Reading the interface of a nanobody against guanylate kinase

The surface of interest lies on guanylate kinase from the Parcubacteria group. It is rich in arginine, and it includes two exposed loops that each carry a proline and a patch where tyrosines sit near acidic side chains. The binder covering it is a nanobody of 119 residues. Every structure and outcome here is a computed prediction, and none rests on a binding measurement.

Target sequence: MIAKIYRPFIITGPSAVGKSSLAKAILKKLKNFRPSTTYTTRPKRTKMSEDKIMHYVTRTEFKKLILNGKLLEWAEVYNNYYGTDAATLKRHLKKHHVLINIDVQGANLIRKKLANTVSIFILPDSLTFLARRLEQRGTPRRVKNIRLRTAAKEISQAPYFDYQIKNYNGRFEQTLARLLKIIKKEVK

Starting nanobody sequence: QVQLQESGGGLVQAGGSLRLSCAASGSISSINIMGWYRQAPGKLRELVAAISRDGDTNYADSVKGRFTISRDNAKNTVYLQMNSLKAEDTAVYYCNAKEFGRYDDIDYWGQGTQVTVSS

Numbering runs sequentially along each chain and follows no antibody scheme. At the start, the nanobody's CDR1 lies near the target's P43 and N80, and CDR2 meets the stretch from G138 to R142. CDR3 reaches target residues as far apart in sequence as S20, Y82 and R147. Substitutions always refer to the nanobody. Each candidate is made from the working design, the best so far, and compared with it.

The first candidate combines S29E in CDR1 with D56T in CDR2. S29 only grazes the target's N79. D56 rests against the target's P140 and R142, forms a salt bridge with R142, and hydrogen bonds to the backbone of R141 and R142. The pair is predicted to compromise affinity and is dropped. E29 gains a backbone hydrogen bond to N79, while T56 keeps the packing but loses the salt bridge and hydrogen bonds. The missing carboxylate is the likelier cause, although the two effects are not separated.

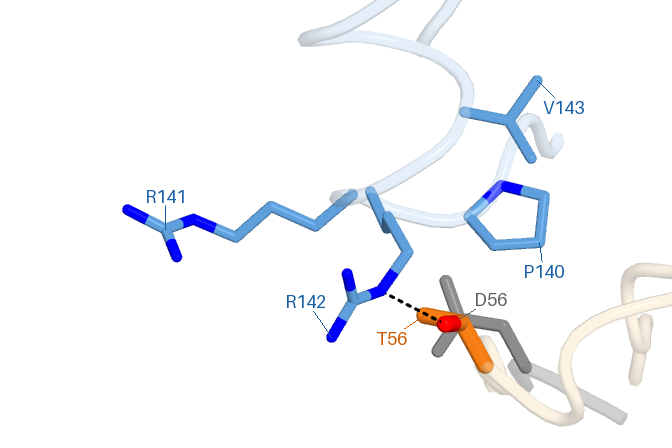
D56T beside the target's P140, R141, R142 and V143, with the old side chain in gray, the new one in orange and target residues in blue. Here and below, any dashes link polar atoms that lie close in one sampled model; only those that persist from model to model count as bonds in the text.

The next candidate carries A50W and R102W. A50, in CDR2, is in slight contact with the target's G138 and P140. R102, in CDR3, forms salt bridges with the target's E73 and D103 and packs against its V77, Y82, I102 and D103. The predicted binding call is a large loss. No reliable placement of the nanobody emerges, so there are no new contacts to read. Tryptophan may be too bulky at either site, and it cannot replace arginine's charge.

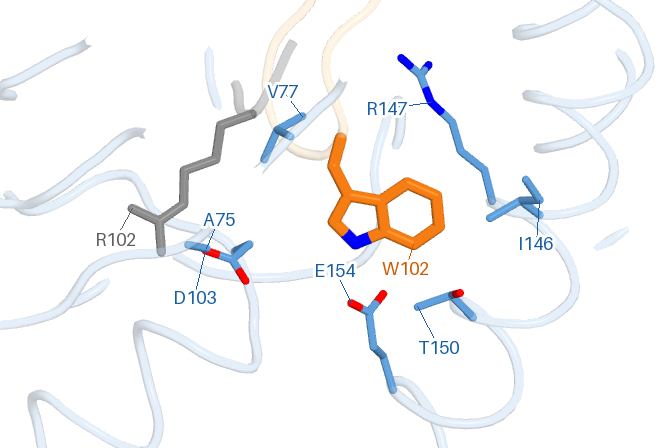
R102W with the target's A75, V77, D103, I146, R147, T150 and E154.

D56I is tried alone, replacing the aspartate that engages the target's R142 and the backbone beside it. In the model it appears strongly detrimental to binding, and the complex has no dependable arrangement. Isoleucine can neither accept hydrogen bonds with its side chain nor pair with arginine. Together with the threonine variant, this suggests that packing is not enough at position 56.

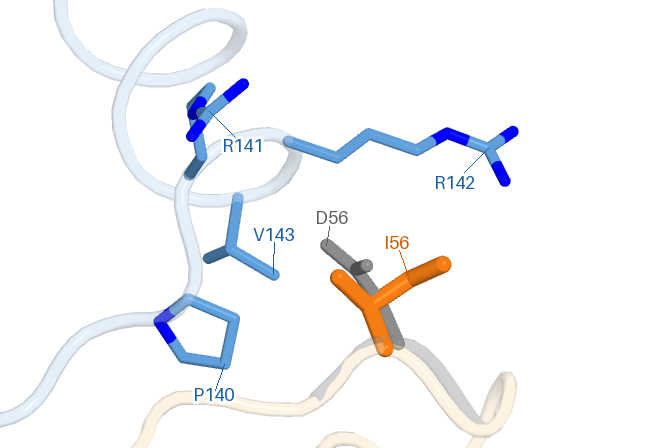
D56I with the target's P140, R141, R142 and V143.

R102K exchanges one positive side chain for another at the position that bridges to the target's E73 and D103. The substitution is predicted to compromise affinity severely. Lysine keeps both salt bridges and most of the packing, losing only the contact with the target's I102. That small difference hardly explains so large an effect. Arginine's broad, flat guanidinium group may fill the site and share out hydrogen bonds in a way that lysine's amine cannot.

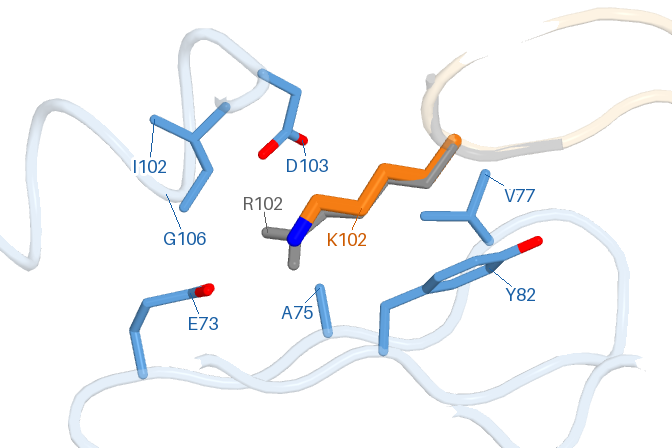
R102K among the target's E73, A75, V77, Y82, I102, D103 and G106.

G55F and Y103R come together. G55 just brushes the target's R142, whereas the nanobody's Y103 hydrogen bonds to the target's T38 and lies against its M54 and Y82. The computed call is a large loss of binding. F55 makes no more contact than glycine did. R103 keeps the bond to T38 and adds one to the backbone of the target's N101, but the packing is gone. The aromatic ring may be what this site needs, though replacing a glycine could also strain CDR2.

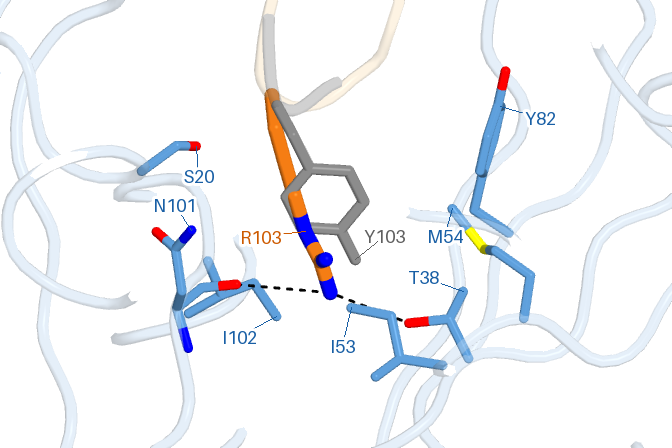
Y103R with the target's S20, T38, I53, M54, Y82, N101 and I102.

Another candidate joins E99Q to R102A, both in CDR3. E99 forms a salt bridge with the target's R45, and R102 has its bridges to the target's E73 and D103. The pair appears highly detrimental to predicted binding. Q99 merely skims the target's P43. A102 still touches V77 and Y82 and has a backbone hydrogen bond to Y82, but all the bridges from these two positions vanish, as does the bond from the nanobody's Y103 to T38. Given the lysine result, removing R102 is the stronger suspect.

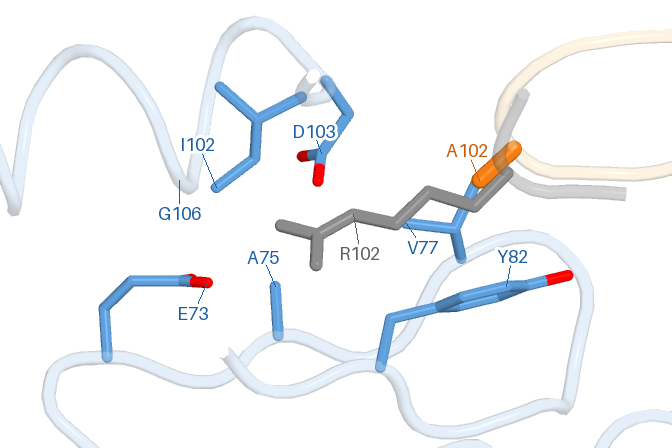
R102A among the target's E73, A75, V77, Y82, I102, D103 and G106.

T57L is paired with D105Q. T57 sits at the edge of contact with the target's P140, and D105 forms a salt bridge with its R147. These substitutions are expected to compromise affinity heavily, and the model cannot settle on a bound position. Removing an acid from beside the target's arginines is a plausible cause, but leucine at 57 may share the blame.

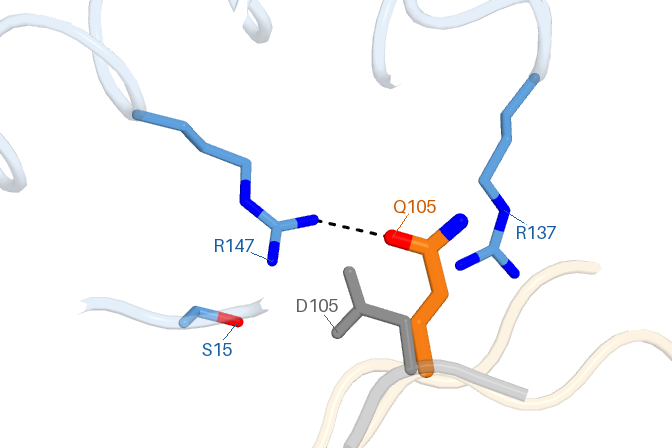
D105Q with the target's S15, R137 and R147.

F100Q replaces a CDR3 ring that lies against the target's Y78, V143 and R147. The predicted call is essentially no change, and the working design keeps phenylalanine. Glutamine still packs against Y78 and R147 and adds a hydrogen bond to Y78. It loses V143, and elsewhere the nanobody's N58 and K98 stop packing against P140 and R137, respectively. The new polar contact seems roughly to offset these losses.

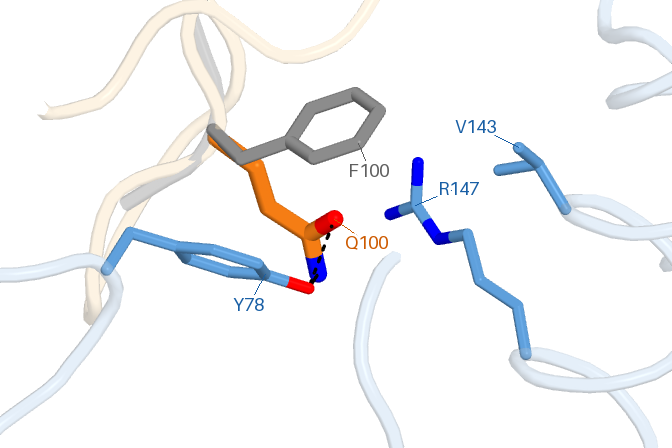
F100Q with the target's Y78, V143 and R147.

K98I alters a CDR3 lysine that packs against the target's R137 and hydrogen bonds to its backbone, bringing two positive charges close together. It appears beneficial to binding in the model and enters the working design. Isoleucine keeps the packing and gives up the hydrogen bond. The nanobody's D105 now packs against R137 and bridges to it, while its S30 loses a bond to the target's N80. Relief of repulsion is the likely reason: a hydrogen bond may not be worth having if it places like charges side by side.

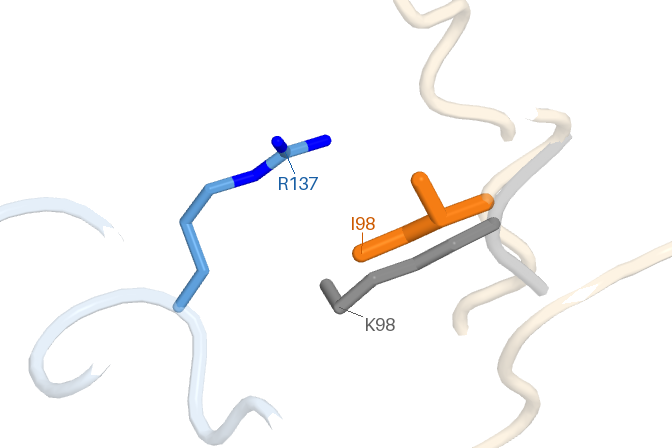
K98I beside the target's R137.

On this background come D54Q and E99D. D54 forms a salt bridge with the target's R142, and E99 forms one with its R45. The pair is predicted to leave affinity about where it was and is not carried forward. Q54 retains only a faint contact with R142, whereas D99 keeps its bridge and adds a backbone hydrogen bond to R45. The nanobody's S27 also leaves P43, and D56 loses its bond to the R142 backbone. Either the D54 bridge matters little or the change at 99 compensates.

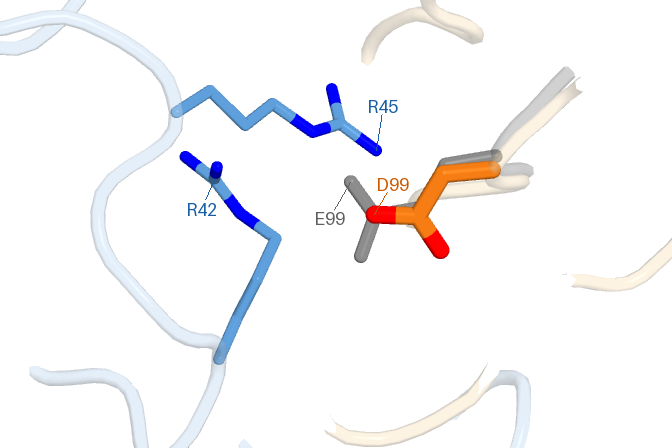
E99D with the target's R42 and R45.

S27W and R102Y place aromatic rings at two sites. S27 rests on the target's P43, and R102 pairs with the target's E73 and D103. The binding call is a large predicted loss. W27 still rests on P43. Y102 preserves arginine's packing partners and hydrogen bonds to D103, but makes no salt bridges. The nanobody's neighboring Y103 also loses its hold on the target's T38, Y82 and I102. W27 cannot be cleared, but the results at 102 suggest that neither bulk nor charge alone replaces arginine.

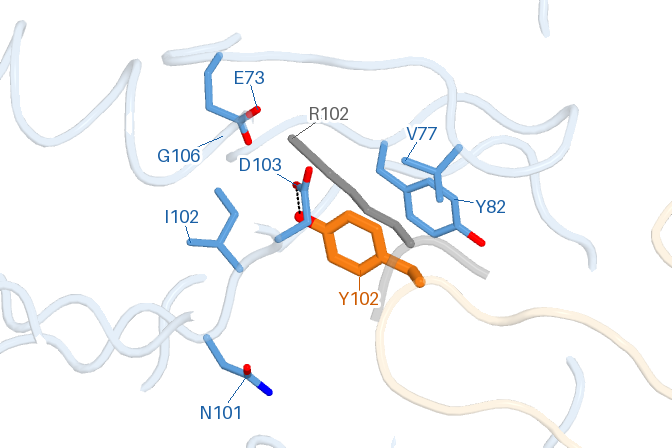
R102Y among the target's E73, V77, Y82, N101, I102, D103 and G106.

S52D and R53I change adjacent CDR2 residues. S52 packs against the target's P140, and R53 has no lasting contact with the target. The combination appears detrimental to computed binding and is set aside. D52 touches the target's V143 instead of P140, and I53 remains out of contact. A carboxylate may be poorly suited to these nonpolar neighbors, though an indirect effect of I53 is possible.

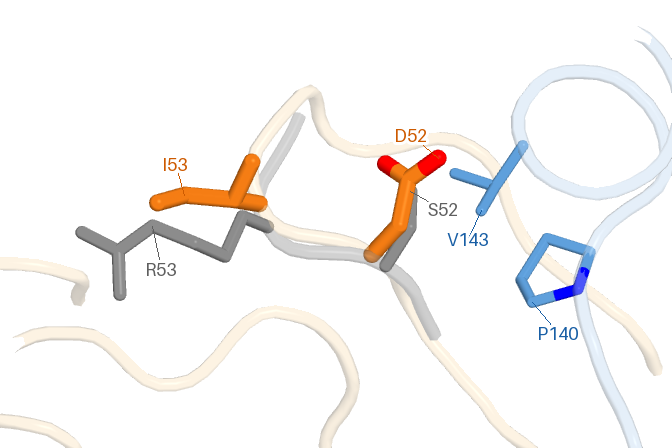
S52D and R53I, with the target's P140 and V143.

A50T and S52A act on the same region, where A50 lightly touches the target's G138 and P140 and S52 lies against P140. The pair is predicted to boost affinity, and both join K98I in the working design. T50 hydrogen bonds to the backbone of G138 and packs against G138 and P140, while A52 keeps the proline contact. At the target's R137, the nanobody's D105 loses its packing and D107 its salt bridge. Small side chains seem to fit this loop closely, with threonine able to reach its backbone, but neither substitution is tested alone.

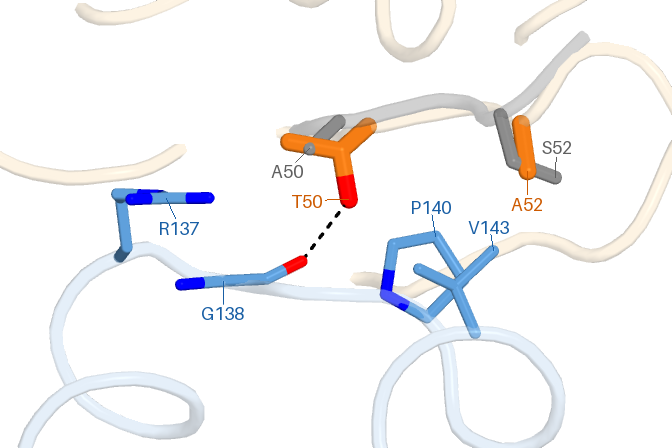
A50T and S52A with the target's R137, G138, P140 and V143.

S30F is then combined with E99L. S30 by now only grazes the target's Y78, and E99 still bridges to its R45. The predicted call is a gain, and both substitutions are kept. F30 packs against the target's N79 and L99 against its P43. The nanobody's V2 also gains contact with P43, and its I106 with R42 and R45. Against this, the E99 bridge is gone, the nanobody's Y108 loses a hydrogen bond to R45, and its I33 leaves T139. Broader nonpolar contact probably outweighs these losses, since exposed salt bridges must compete with water. How the credit divides is unknown.

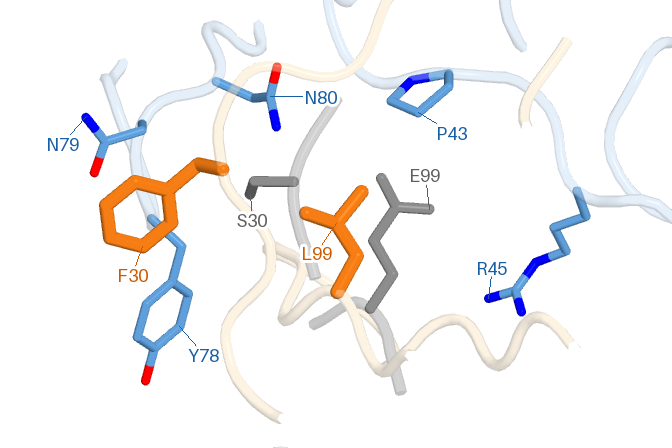
S30F and E99L with the target's P43, R45, Y78, N79 and N80.

A52E and T57Y follow. A52 packs against the target's P140, which T57 scarcely reaches. The pair appears strongly detrimental to predicted binding and is dropped. E52 forms a salt bridge with the target's R142 and touches V143, but leaves P140. The nanobody's T50 also loses P140 while gaining packing on G138, and Y57 remains peripheral. As with aspartate at 52, an acid seems to disturb the fit against the proline. However, both candidates with a larger residue at 57 also fare poorly, so tyrosine may contribute.

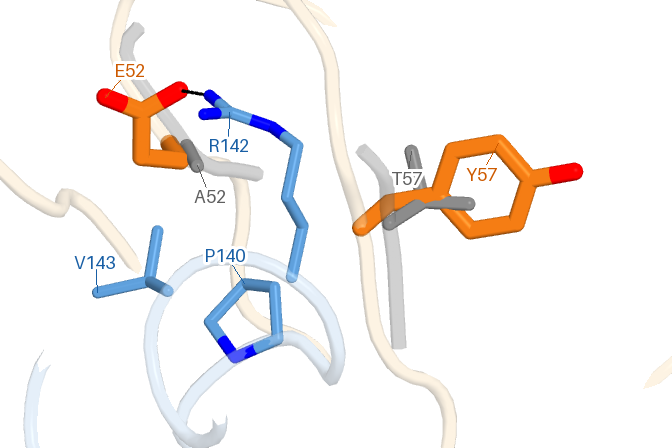
A52E and T57Y with the target's P140, R142 and V143.

The best design overall carries S30F, A50T, S52A, K98I and E99L. It is predicted to bind far better than the starting nanobody, and its interface is modelled with confidence.

Final nanobody sequence: QVQLQESGGGLVQAGGSLRLSCAASGSISFINIMGWYRQAPGKLRELVATIARDGDTNYADSVKGRFTISRDNAKNTVYLQMNSLKAEDTAVYYCNAILFGRYDDIDYWGQGTQVTVSS

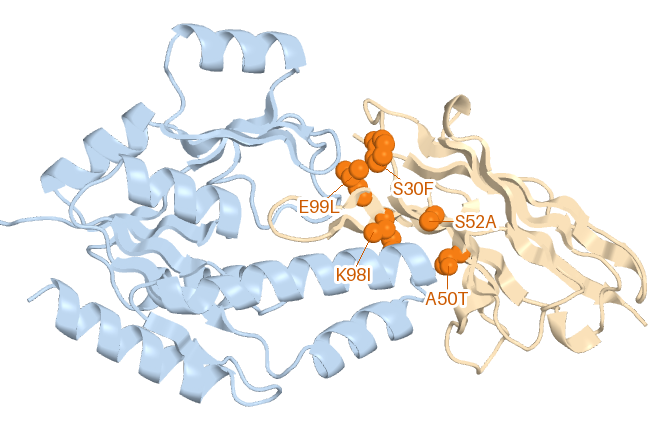
The whole final complex, with the target in pale blue, the nanobody in pale orange and the side chains that differ from the start as orange spheres.

The predictions favor keeping two charged anchors on the nanobody: arginine at 102, facing the target's E73 and D103, and aspartate at 56, facing R142 and the adjacent backbone. With less direct evidence, they favor tyrosine at 103 against the target's T38 and Y82, and aspartate at 105 between its R137 and R147. Position 100 accepts either phenylalanine or glutamine.

Around these anchors, the predictions favor a neutral residue such as isoleucine at 98, small threonine and alanine at 50 and 52 against the target's G138 and P140, and hydrophobic residues at 30 and 99 against its N79 and P43. They disfavor a positive charge at 98 beside R137 and every tested replacement at 56 or 102, even lysine for arginine. On the evidence of paired substitutions only, they also argue against acids at 52 and bulky residues at 50 or 57.